Antibody Fv design against a PTS system fructose subfamily IIA component

Target, the PTS system fructose subfamily IIA component from Chloroflexota: MIGIVLVSHGALAEGLKNAAEMIIGPQERLIAIGMPPQADLATLRHEIEAALLQVGDQEGALVLVDILGGSPANIGLHLAKSGTEVICGTNLPMLLEMLTQRENSTLQELASLAVQTAREGVIRLSGQPADEDE

Starting Fv: VH: EVQLVQSGAEVKKPGSSVKVSCKASGGSFRNYPTSWVRQAPGQGLEWMGVILPSLGITNYAQKFQGRVTITADESTSTAYMELSSLRSEDTAVYYCARGFGMIFEDGFDYWGQGTLVTVSS VL: NFMLTQPHSVSESPGKTVTISCTRSSGKIRYTAVQWYQQRPGSAPTTVIYENDFLASGVPDRFSGSIDSSSNSASLTISGLKTEDEADYYCQSGDSTLGVLVFGGGTKLTVL

In silico complex, binder last:
């Protein structure tokens, strides 16, 4: 089972984990890490490394971060060469897809699917003009 | 891969303005900040300011507030730095540099070749 | 605002190890990432270390970075010195409250 570590500024990662578990029930190998204001970077690095050891196995792990850049992403990218995939721009559709597909997919397949699902899960519901008659 | 190519050297008179360009290629432009860093002859590096093109957000070092304007054109993947009310101590090499992502206080992964601006009376 | 203080120059013989310090004047260095840049004469800077101790792509592993919280400083260490390491070295950190960046004054490394 591919493990998942969520890392964000503030409480976003915890919120995503909580919301996902409300929808599909409690999940194994899913850890959320929040970076507080003035986070100790050595502590943050240790937490991410420890979480990856706790959730990962020979199938690898996903690090899902909130935004491009910053210490969560930079630390995650450093770890990518150790059999870890890193995706930024995490949203709830992405997380749900990762959690439901991780037993049926390789790490590389999940990484590609994460990007696709995050984009496809953002839908304008308040209406678009209907297609014009052709 | 990613390259930052700057406009050529300029000679300016005191009281005038200069606008230096920095064209990015080989990667995404809009989601990466571009900073401007200058280096006076025999001196160290001095950060001037930054723009994140996707949001049009800028931030300037206090020393340059009111004299520097940083802009970006996403259609050409080009950032610009304009420095006004030039004086002789503004003689320097001006570099553009690309940040790691949407966080302004990060470091830089790519640098332009530099643009010499000479301010002489 | 804060300052980053580096020694003006350091020198050492080929094959030896040198350490360049970078001391933060206010605020704790452990709360922000420190980058290191190399600049050869007449050239643009290049990144050698980011996020305190991560090597930039293509940088030899004889370069290393570290943080010492007790002295509020960062260090760049270069082992197995080569003549091509002769350059100016700058540390850089940020102020997350103001969203600004600060460079150290720079250190000229001479390889004798």
């Amino acid at each position: 089972m591919i493990g998942i570590v969520l890392v964000s500024h503030g409480a976003l990662a915890e919120g995503l984990k909580n919301a996902a578990e409300m929808i599909i029930g409690p999940q194994e190998r899913l850890i959320a890490i929040g970076m507080p204001p003035q986070a100790d970077l050595a502590t943050l690095r240790h937490e991410i490394e420890a979480a990856l050891l706790q959730v990962g196995d020979q199938e690898g792990a996903l690090v899902l971060v909130d935004i491009l850049g910053g210490s969560p992403a930079n630390i995650g990218l450093h770890l990518a060469k150790s059999g870890t995939e890193v995706i930024c721009g995490t949203n709830l559709p992405m997380l749900l897809e990762m959690l439901t597909q991780r037993e049926n997919s390789t790490l590389q397949e999940l990484a590609s699917l994460a990007v696709q699902t995050a984009r496809e899960g953002v839908i304008r519901l308040s209406g678009q003009p209907a297609d014009e008659d052709e | 891969e990613v390259q930052l190519v700057q406009s050529g050297a300029e000679v300016k008179k005191p009281g005038s303005s200069v606008k230096v360009s920095c064209k990015a290629s080989g990667g995404s432009f809009r989601n990466y900040p571009t900073s401007w860093v200058r280096q006076a002859p025999g001196q160290g590096l001095e950060w001037m300011g930054v723009i994140l093109p996707s949001l049009g957000i800028t931030n300037y070092a206090q020393k340059f507030q009111g004299r520097v304007t940083i802009t970006a054109d996403e259609s050409t993947s080009t950032a610009y730095m304009e420095l006004s009310s030039l004086r002789s101590e503004d003689t320097a090499v001006y570099y553009c540099a690309r940040g790691f992502g949407m966080i302004f206080e990060d470091g830089f992964d790519y640098w332009g070749q530099g643009t010499l601006v000479t301010v002489s009376s | 605002n804060f300052m980053l203080t580096q020694p003006h120059s350091v020198s050492e013989s080929p094959g030896k190890t040198v350490t360049i310090s970078c001391t933060r004047s206010s605020g704790k260095i452990r709360y922000t990432a420190v980058q290191w840049y190399q600049q050869r004469p007449g050239s643009a800077p290049t990144t050698v270390i980011y996020e305190n101790d991560f090597l930039a792509s293509g940088v030899p592993d004889r370069f290393s970075g570290s943080i010492d919280s007790s002295s509020n400083s960062a260090s760049l260490t270069i082992s197995g010195l080569k003549t091509e390491d002769e350059a100016d070295y700058y540390c850089q950190s940020g102020d997350s409250t103001l969203g600004v960046l600060v460079f150290g004054g720079g250190t000229k490394l001479t390889v004798l």

The site comprised two target loops, Gln38 to Asp40 and Ile67 to Gly70, and the helical residues Leu41, Arg45, Ser71, Asn74, Ile75 and His78. The heavy chain covered the second loop, and the light chain met the rest. Numbering is sequential along each chain and follows no antibody scheme.

All structures and binding outcomes were computed, not measured. Each mutant was made from the running best, initially the starting Fv, and swaps were carried forward only where stated.

With heavy-chain Tyr32 to Leu and light-chain Phe54 to Leu applied, predicted binding was greatly reduced. Tyr32 had rested against target Leu68, and Phe54 against target Arg45, Ile75 and His78. The mutant could not be placed reliably. Leucine may have been a poor substitute for a broad ring, but neither swap was tested alone.

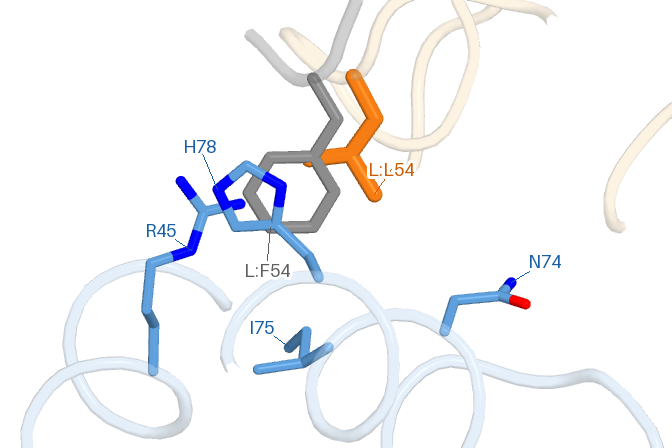
Light-chain Phe54 to Leu, with the old side chain in gray, the new in orange, and target Arg45, Asn74, Ile75 and His78 in blue. Only one of the repeated predictions is pictured each time, with dashes for its possible hydrogen bonds; the text follows the consensus of the predictions, so the two can differ.

With heavy-chain Phe100 to Ile and light-chain Glu51 to Leu in place, modelled binding was far weaker than for the running best. Phe100 had only grazed the target, while Glu51 had hydrogen-bonded to target Ser71 and Asn74 and leaned on Ile75. No dependable complex emerged to show which swap did the damage.

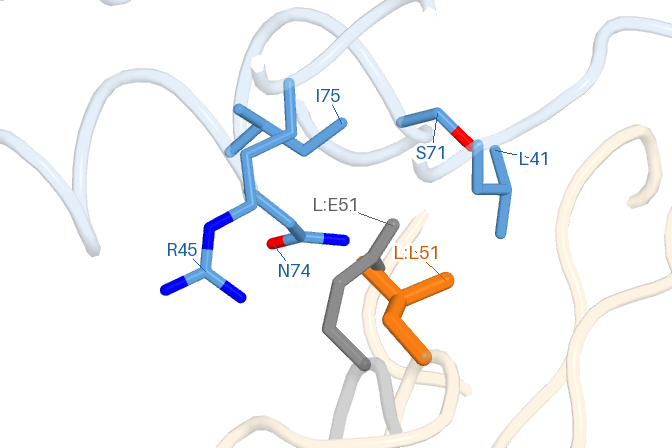
Light-chain Glu51 to Leu, near target Ser71, Asn74 and Ile75.

Heavy-chain Met102 to Ile with light-chain Phe54 to Tyr diminished predicted affinity. Both positions kept their contacts, and the tyrosine added a hydrogen bond to target Arg45. However, heavy-chain Ile103 lost its packing against target Gly69, as did light-chain Glu51 against target Ile75, suggesting a poorer overall fit.

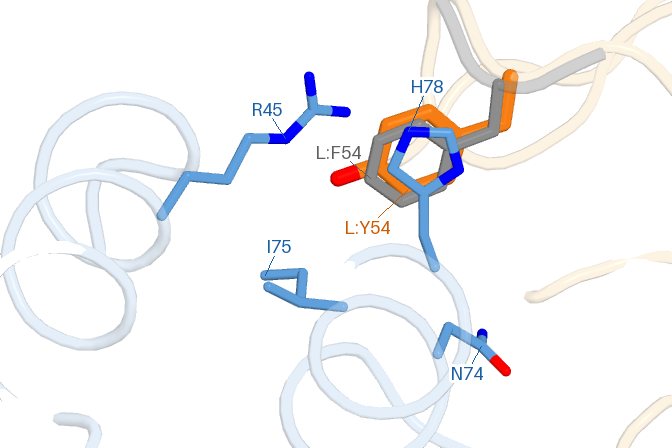
Light-chain Phe54 to Tyr, beside target Arg45, Ile75 and His78.

For the heavy-chain Ile103 to Leu mutant, the computed interaction was essentially unaffected. Isoleucine had spanned target Ile67, Gly69 and Gly70, whereas leucine reached only Gly70. Heavy-chain Asp106 now met target Gly69, perhaps compensating.

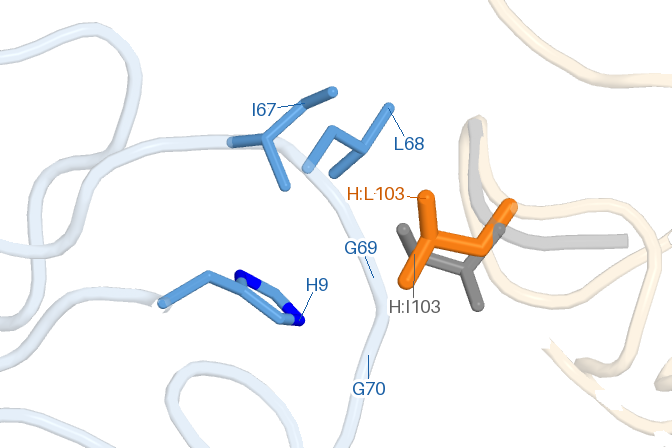
Heavy-chain Ile103 to Leu, with target His9 and Ile67 through Gly70.

Swapping heavy-chain Asp106 to Ser gave a binder expected to be looser than the running best. The CDR-H3 aspartate had hydrogen-bonded to the backbone of target Gly70. Serine, probably too short for that role, merely brushed target Gly69, and light-chain Glu51 lost its packing against target Ile75.

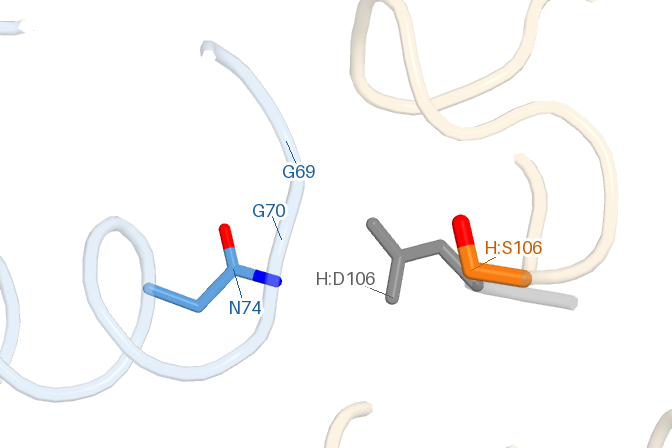
Heavy-chain Asp106 to Ser, near target Gly69, Gly70 and Asn74.

With light-chain Arg30 to Lys applied, predicted binding was maintained. This CDR-L1 position kept its packing and salt bridge with target Asp40 and its backbone hydrogen bond with target Leu41. Either long, positive side chain apparently served.

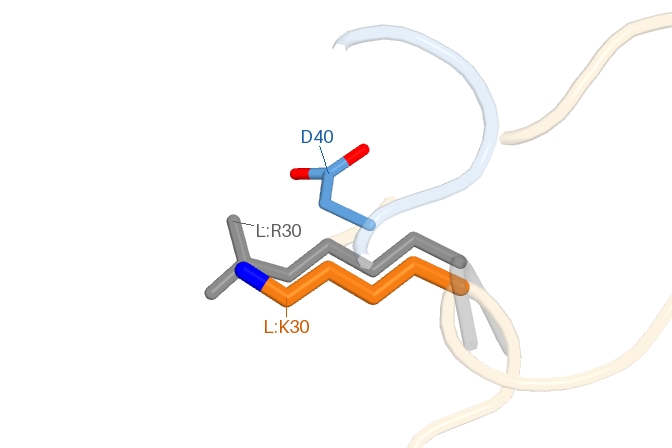
Light-chain Arg30 to Lys, beside target Asp40.

With heavy-chain Asn31 to Asp in place, modelled binding was about the same as for the running best. Both residues only skimmed target Leu68, so the added charge probably had little to act on.

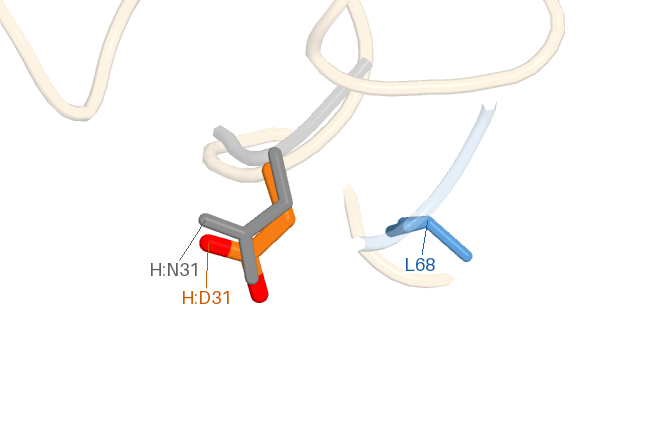
Heavy-chain Asn31 to Asp, near target Leu68.

Heavy-chain Thr34 to Ile retained the predicted affinity of the running best. Neither the polar nor the hydrophobic residue made lasting contact with the target from this CDR-H1 position.

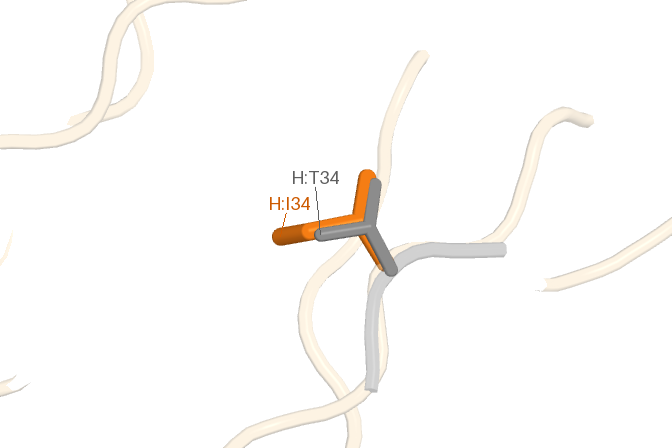
Heavy-chain Thr34 to Ile, with no target residue close enough to draw.

For the heavy-chain Asp106 to Tyr mutant, the computed interaction suffered. Tyrosine lay across target Gly69, Gly70 and Ser71 and hydrogen-bonded to the side chain and backbone of Ser71. Gone were the negative charge, the bond to the target Gly70 backbone, and the packing of light-chain Glu51 against target Ile75. As with serine, those losses may have been decisive.

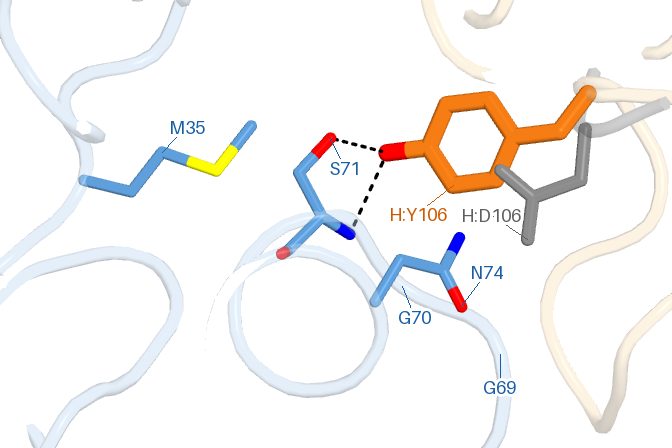
Heavy-chain Asp106 to Tyr, with target Gly69, Gly70, Ser71 and Asn74.

Swapping heavy-chain Gly101 to Trp and light-chain Ala33 to Leu gave a binder expected to be much looser. Gly101 had lightly touched target Leu68 and Gly69, and Ala33 target Leu41. The mutant had no trustworthy binding geometry, possibly because one or both positions lacked room for a larger residue.

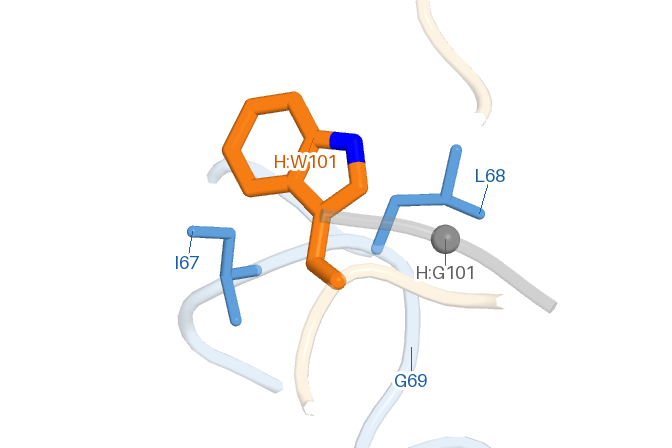
Heavy-chain Gly101 to Trp, laid onto the earlier design's pose, with target Ile67, Leu68 and Gly69.

With heavy-chain Gly101 to Glu and light-chain Tyr31 to Ile applied, predicted binding fell sharply. One swap put bulk and charge near target Leu68 and Gly69, and the other removed a ring that had covered target Gln38, Ala39 and Asp40. The resulting complex was too uncertain to separate their effects.

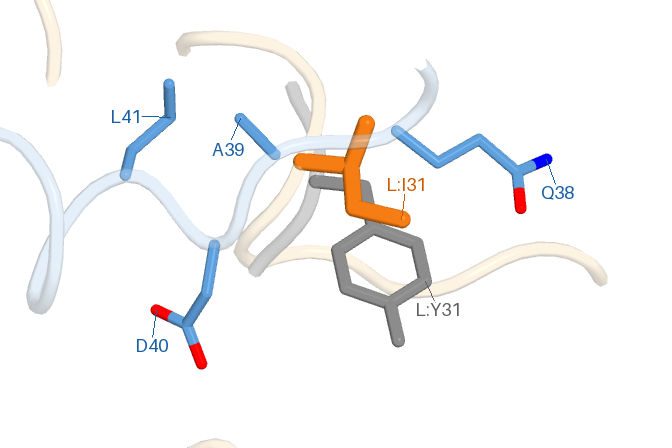
Light-chain Tyr31 to Ile, laid onto the earlier design's pose, with target Gln38 through Leu41.

With heavy-chain Ile103 to Val and light-chain Tyr31 to Ala in place, modelled binding was about the same as for the running best. Valine kept target Gly69 and Gly70 but lost Ile67, and alanine gave up the ring's packing along target Gln38 to Asp40. Those lost contacts seemed dispensable.

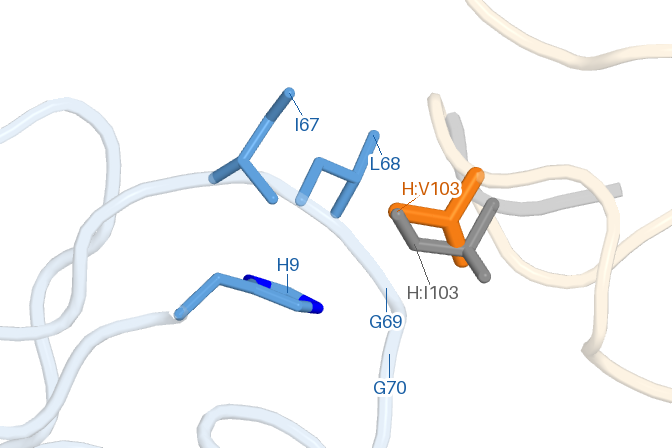
Heavy-chain Ile103 to Val, with target His9 and Ile67 through Gly70.

Heavy-chain Gly101 to Gln greatly diminished predicted affinity. Glycine had made only glancing contact with target Leu68 and Gly69, yet this swap alone left no reliable pose. CDR-H3 probably needed glycine's small size or backbone freedom, which would also fit the tryptophan and glutamate mutants.

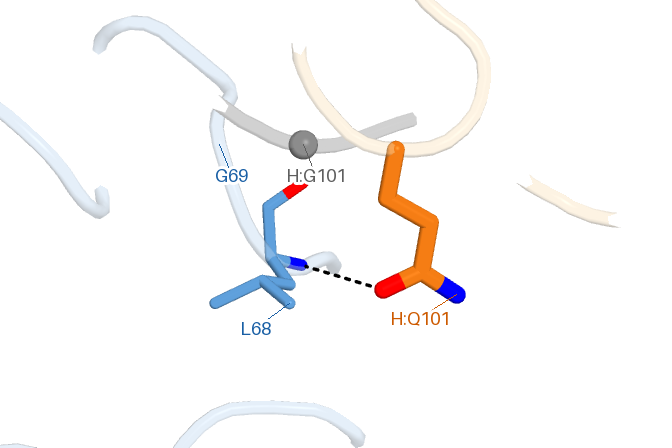
Heavy-chain Gly101 to Gln, beside target Leu68 and Gly69.

For the mutant combining heavy-chain Pro33 to Ala and light-chain Ser96 to Lys, the computed interaction benefited. Neither old residue had held steady contact with the target, nor did the alanine, and the CDR-L3 lysine only grazed target Met35. These contacts did not explain the gain. Both swaps were carried forward in the new running best.

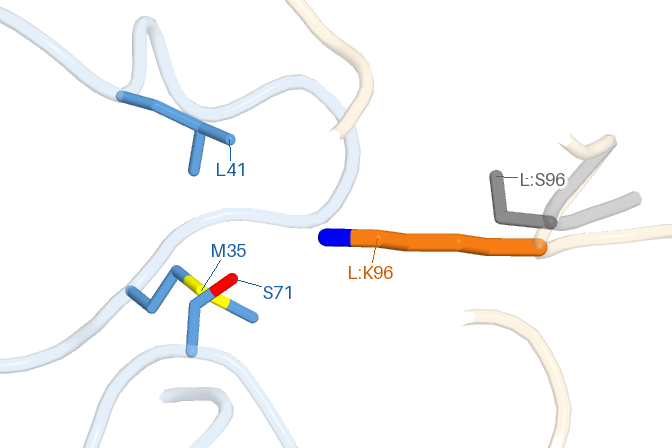
Light-chain Ser96 to Lys, with target Met35, Leu41 and Ser71.

Swapping light-chain Tyr31 to Phe and light-chain Glu51 to Ala gave a binder expected to be looser than the new running best. Phenylalanine kept the contact with target Gln38 and added Asp40. Alanine lost the hydrogen bonds to target Ser71 and Asn74 and the packing against Ser71 and Ile75, making it the likelier, though unproven, cause.

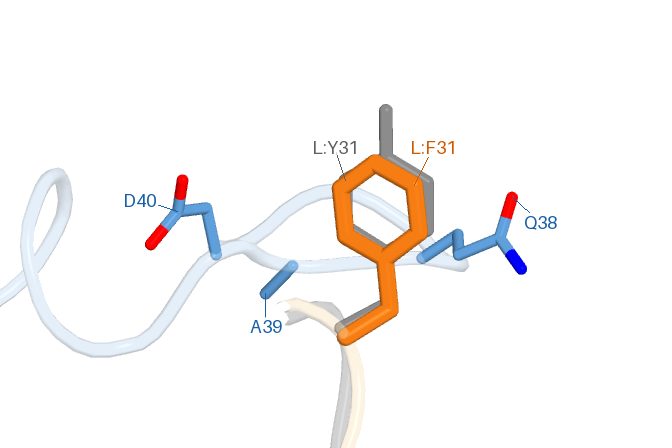
Light-chain Tyr31 to Phe, beside target Gln38, Ala39 and Asp40.

With heavy-chain Met102 to Gln applied, predicted binding was reduced. Glutamine still lay against target Ile67 and kept the backbone hydrogen bond with Leu68, but heavy-chain Asp106 lost its bonds to target Gly70 and Asn74. As in the isoleucine mutant, replacing methionine may have unsettled neighbouring parts of CDR-H3.

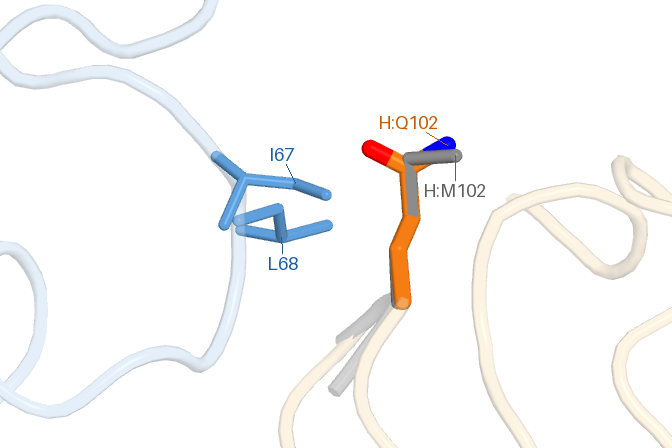
Heavy-chain Met102 to Gln, beside target Ile67 and Leu68.

With light-chain Glu51 to Ile in place, modelled binding was stronger than for the running best, and the swap was kept. This CDR-L2 position traded hydrogen bonds to target Ser71 and Asn74 for packing against Leu41 and Asn74, while retaining Ile75. Heavy-chain Phe100 settled against target Asn74, and heavy-chain Glu105 gained a hydrogen bond to target His9 and contact with Gly70, although heavy-chain Asp106 lost its bond to target Gly70. A hydrophobic side chain plausibly suited the space between target Leu41 and Ile75, with alanine too small to fill it. The earlier leucine mutant may have suffered from its different branching or its accompanying swap.

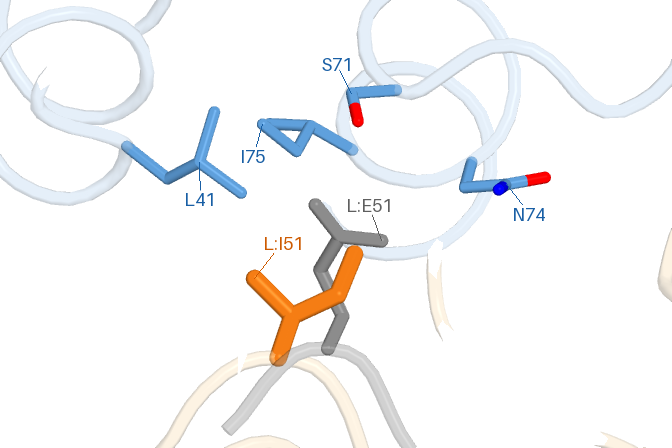
Light-chain Glu51 to Ile, among target Leu41, Ser71, Asn74 and Ile75.

The best design overall carried heavy-chain Pro33 to Ala, light-chain Ser96 to Lys and light-chain Glu51 to Ile. Its interface was modelled with confidence, and it was predicted to bind far better than the starting Fv.

Final Fv: VH: EVQLVQSGAEVKKPGSSVKVSCKASGGSFRNYATSWVRQAPGQGLEWMGVILPSLGITNYAQKFQGRVTITADESTSTAYMELSSLRSEDTAVYYCARGFGMIFEDGFDYWGQGTLVTVSS VL: NFMLTQPHSVSESPGKTVTISCTRSSGKIRYTAVQWYQQRPGSAPTTVIYINDFLASGVPDRFSGSIDSSSNSASLTISGLKTEDEADYYCQSGDKTLGVLVFGGGTKLTVL

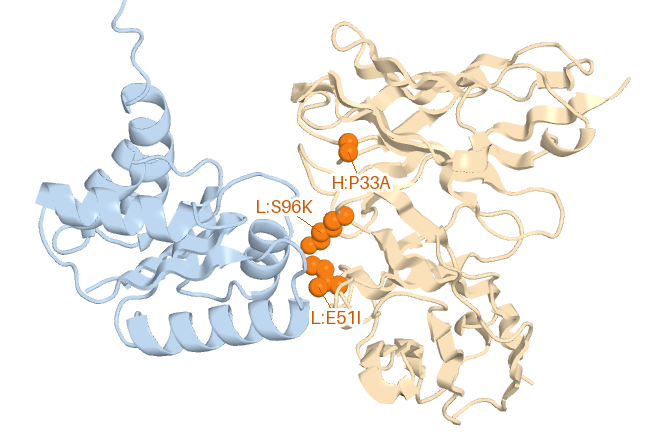
The whole final complex, with the target in pale blue, the binder in pale orange, and side chains that differ from the start as orange spheres.

Along target Ile67 to Ser71, the predictions favored a closely fitted CDR-H3. That meant glycine at heavy-chain 101, methionine at 102 against target Ile67 and Leu68, and an aliphatic residue at 103, where Ile, Leu and Val all served. In the final model, the acidic heavy-chain Glu105 and Asp106 together supplied hydrogen bonds to target His9, Ser71 and Asn74, while the heavy-chain rings Tyr32 and Phe100 met target Leu68 and Asn74.

On the light chain, the predictions favored hydrophobic Ile51 against target Leu41 and Ile75, with Phe54 and the Asp53 salt bridge retained at target Arg45. Either Arg or Lys at light-chain 30 suited target Asp40, and the ring at light-chain 31 appeared optional. Light-chain Lys96, finally hydrogen-bonded to target Ser71, was supported only as a pair with heavy-chain Ala33. The changes to avoid were adding a sizeable side chain at heavy-chain Gly101, replacing heavy-chain Met102 or Asp106, and removing the rings of heavy-chain Tyr32 and light-chain Phe54 together.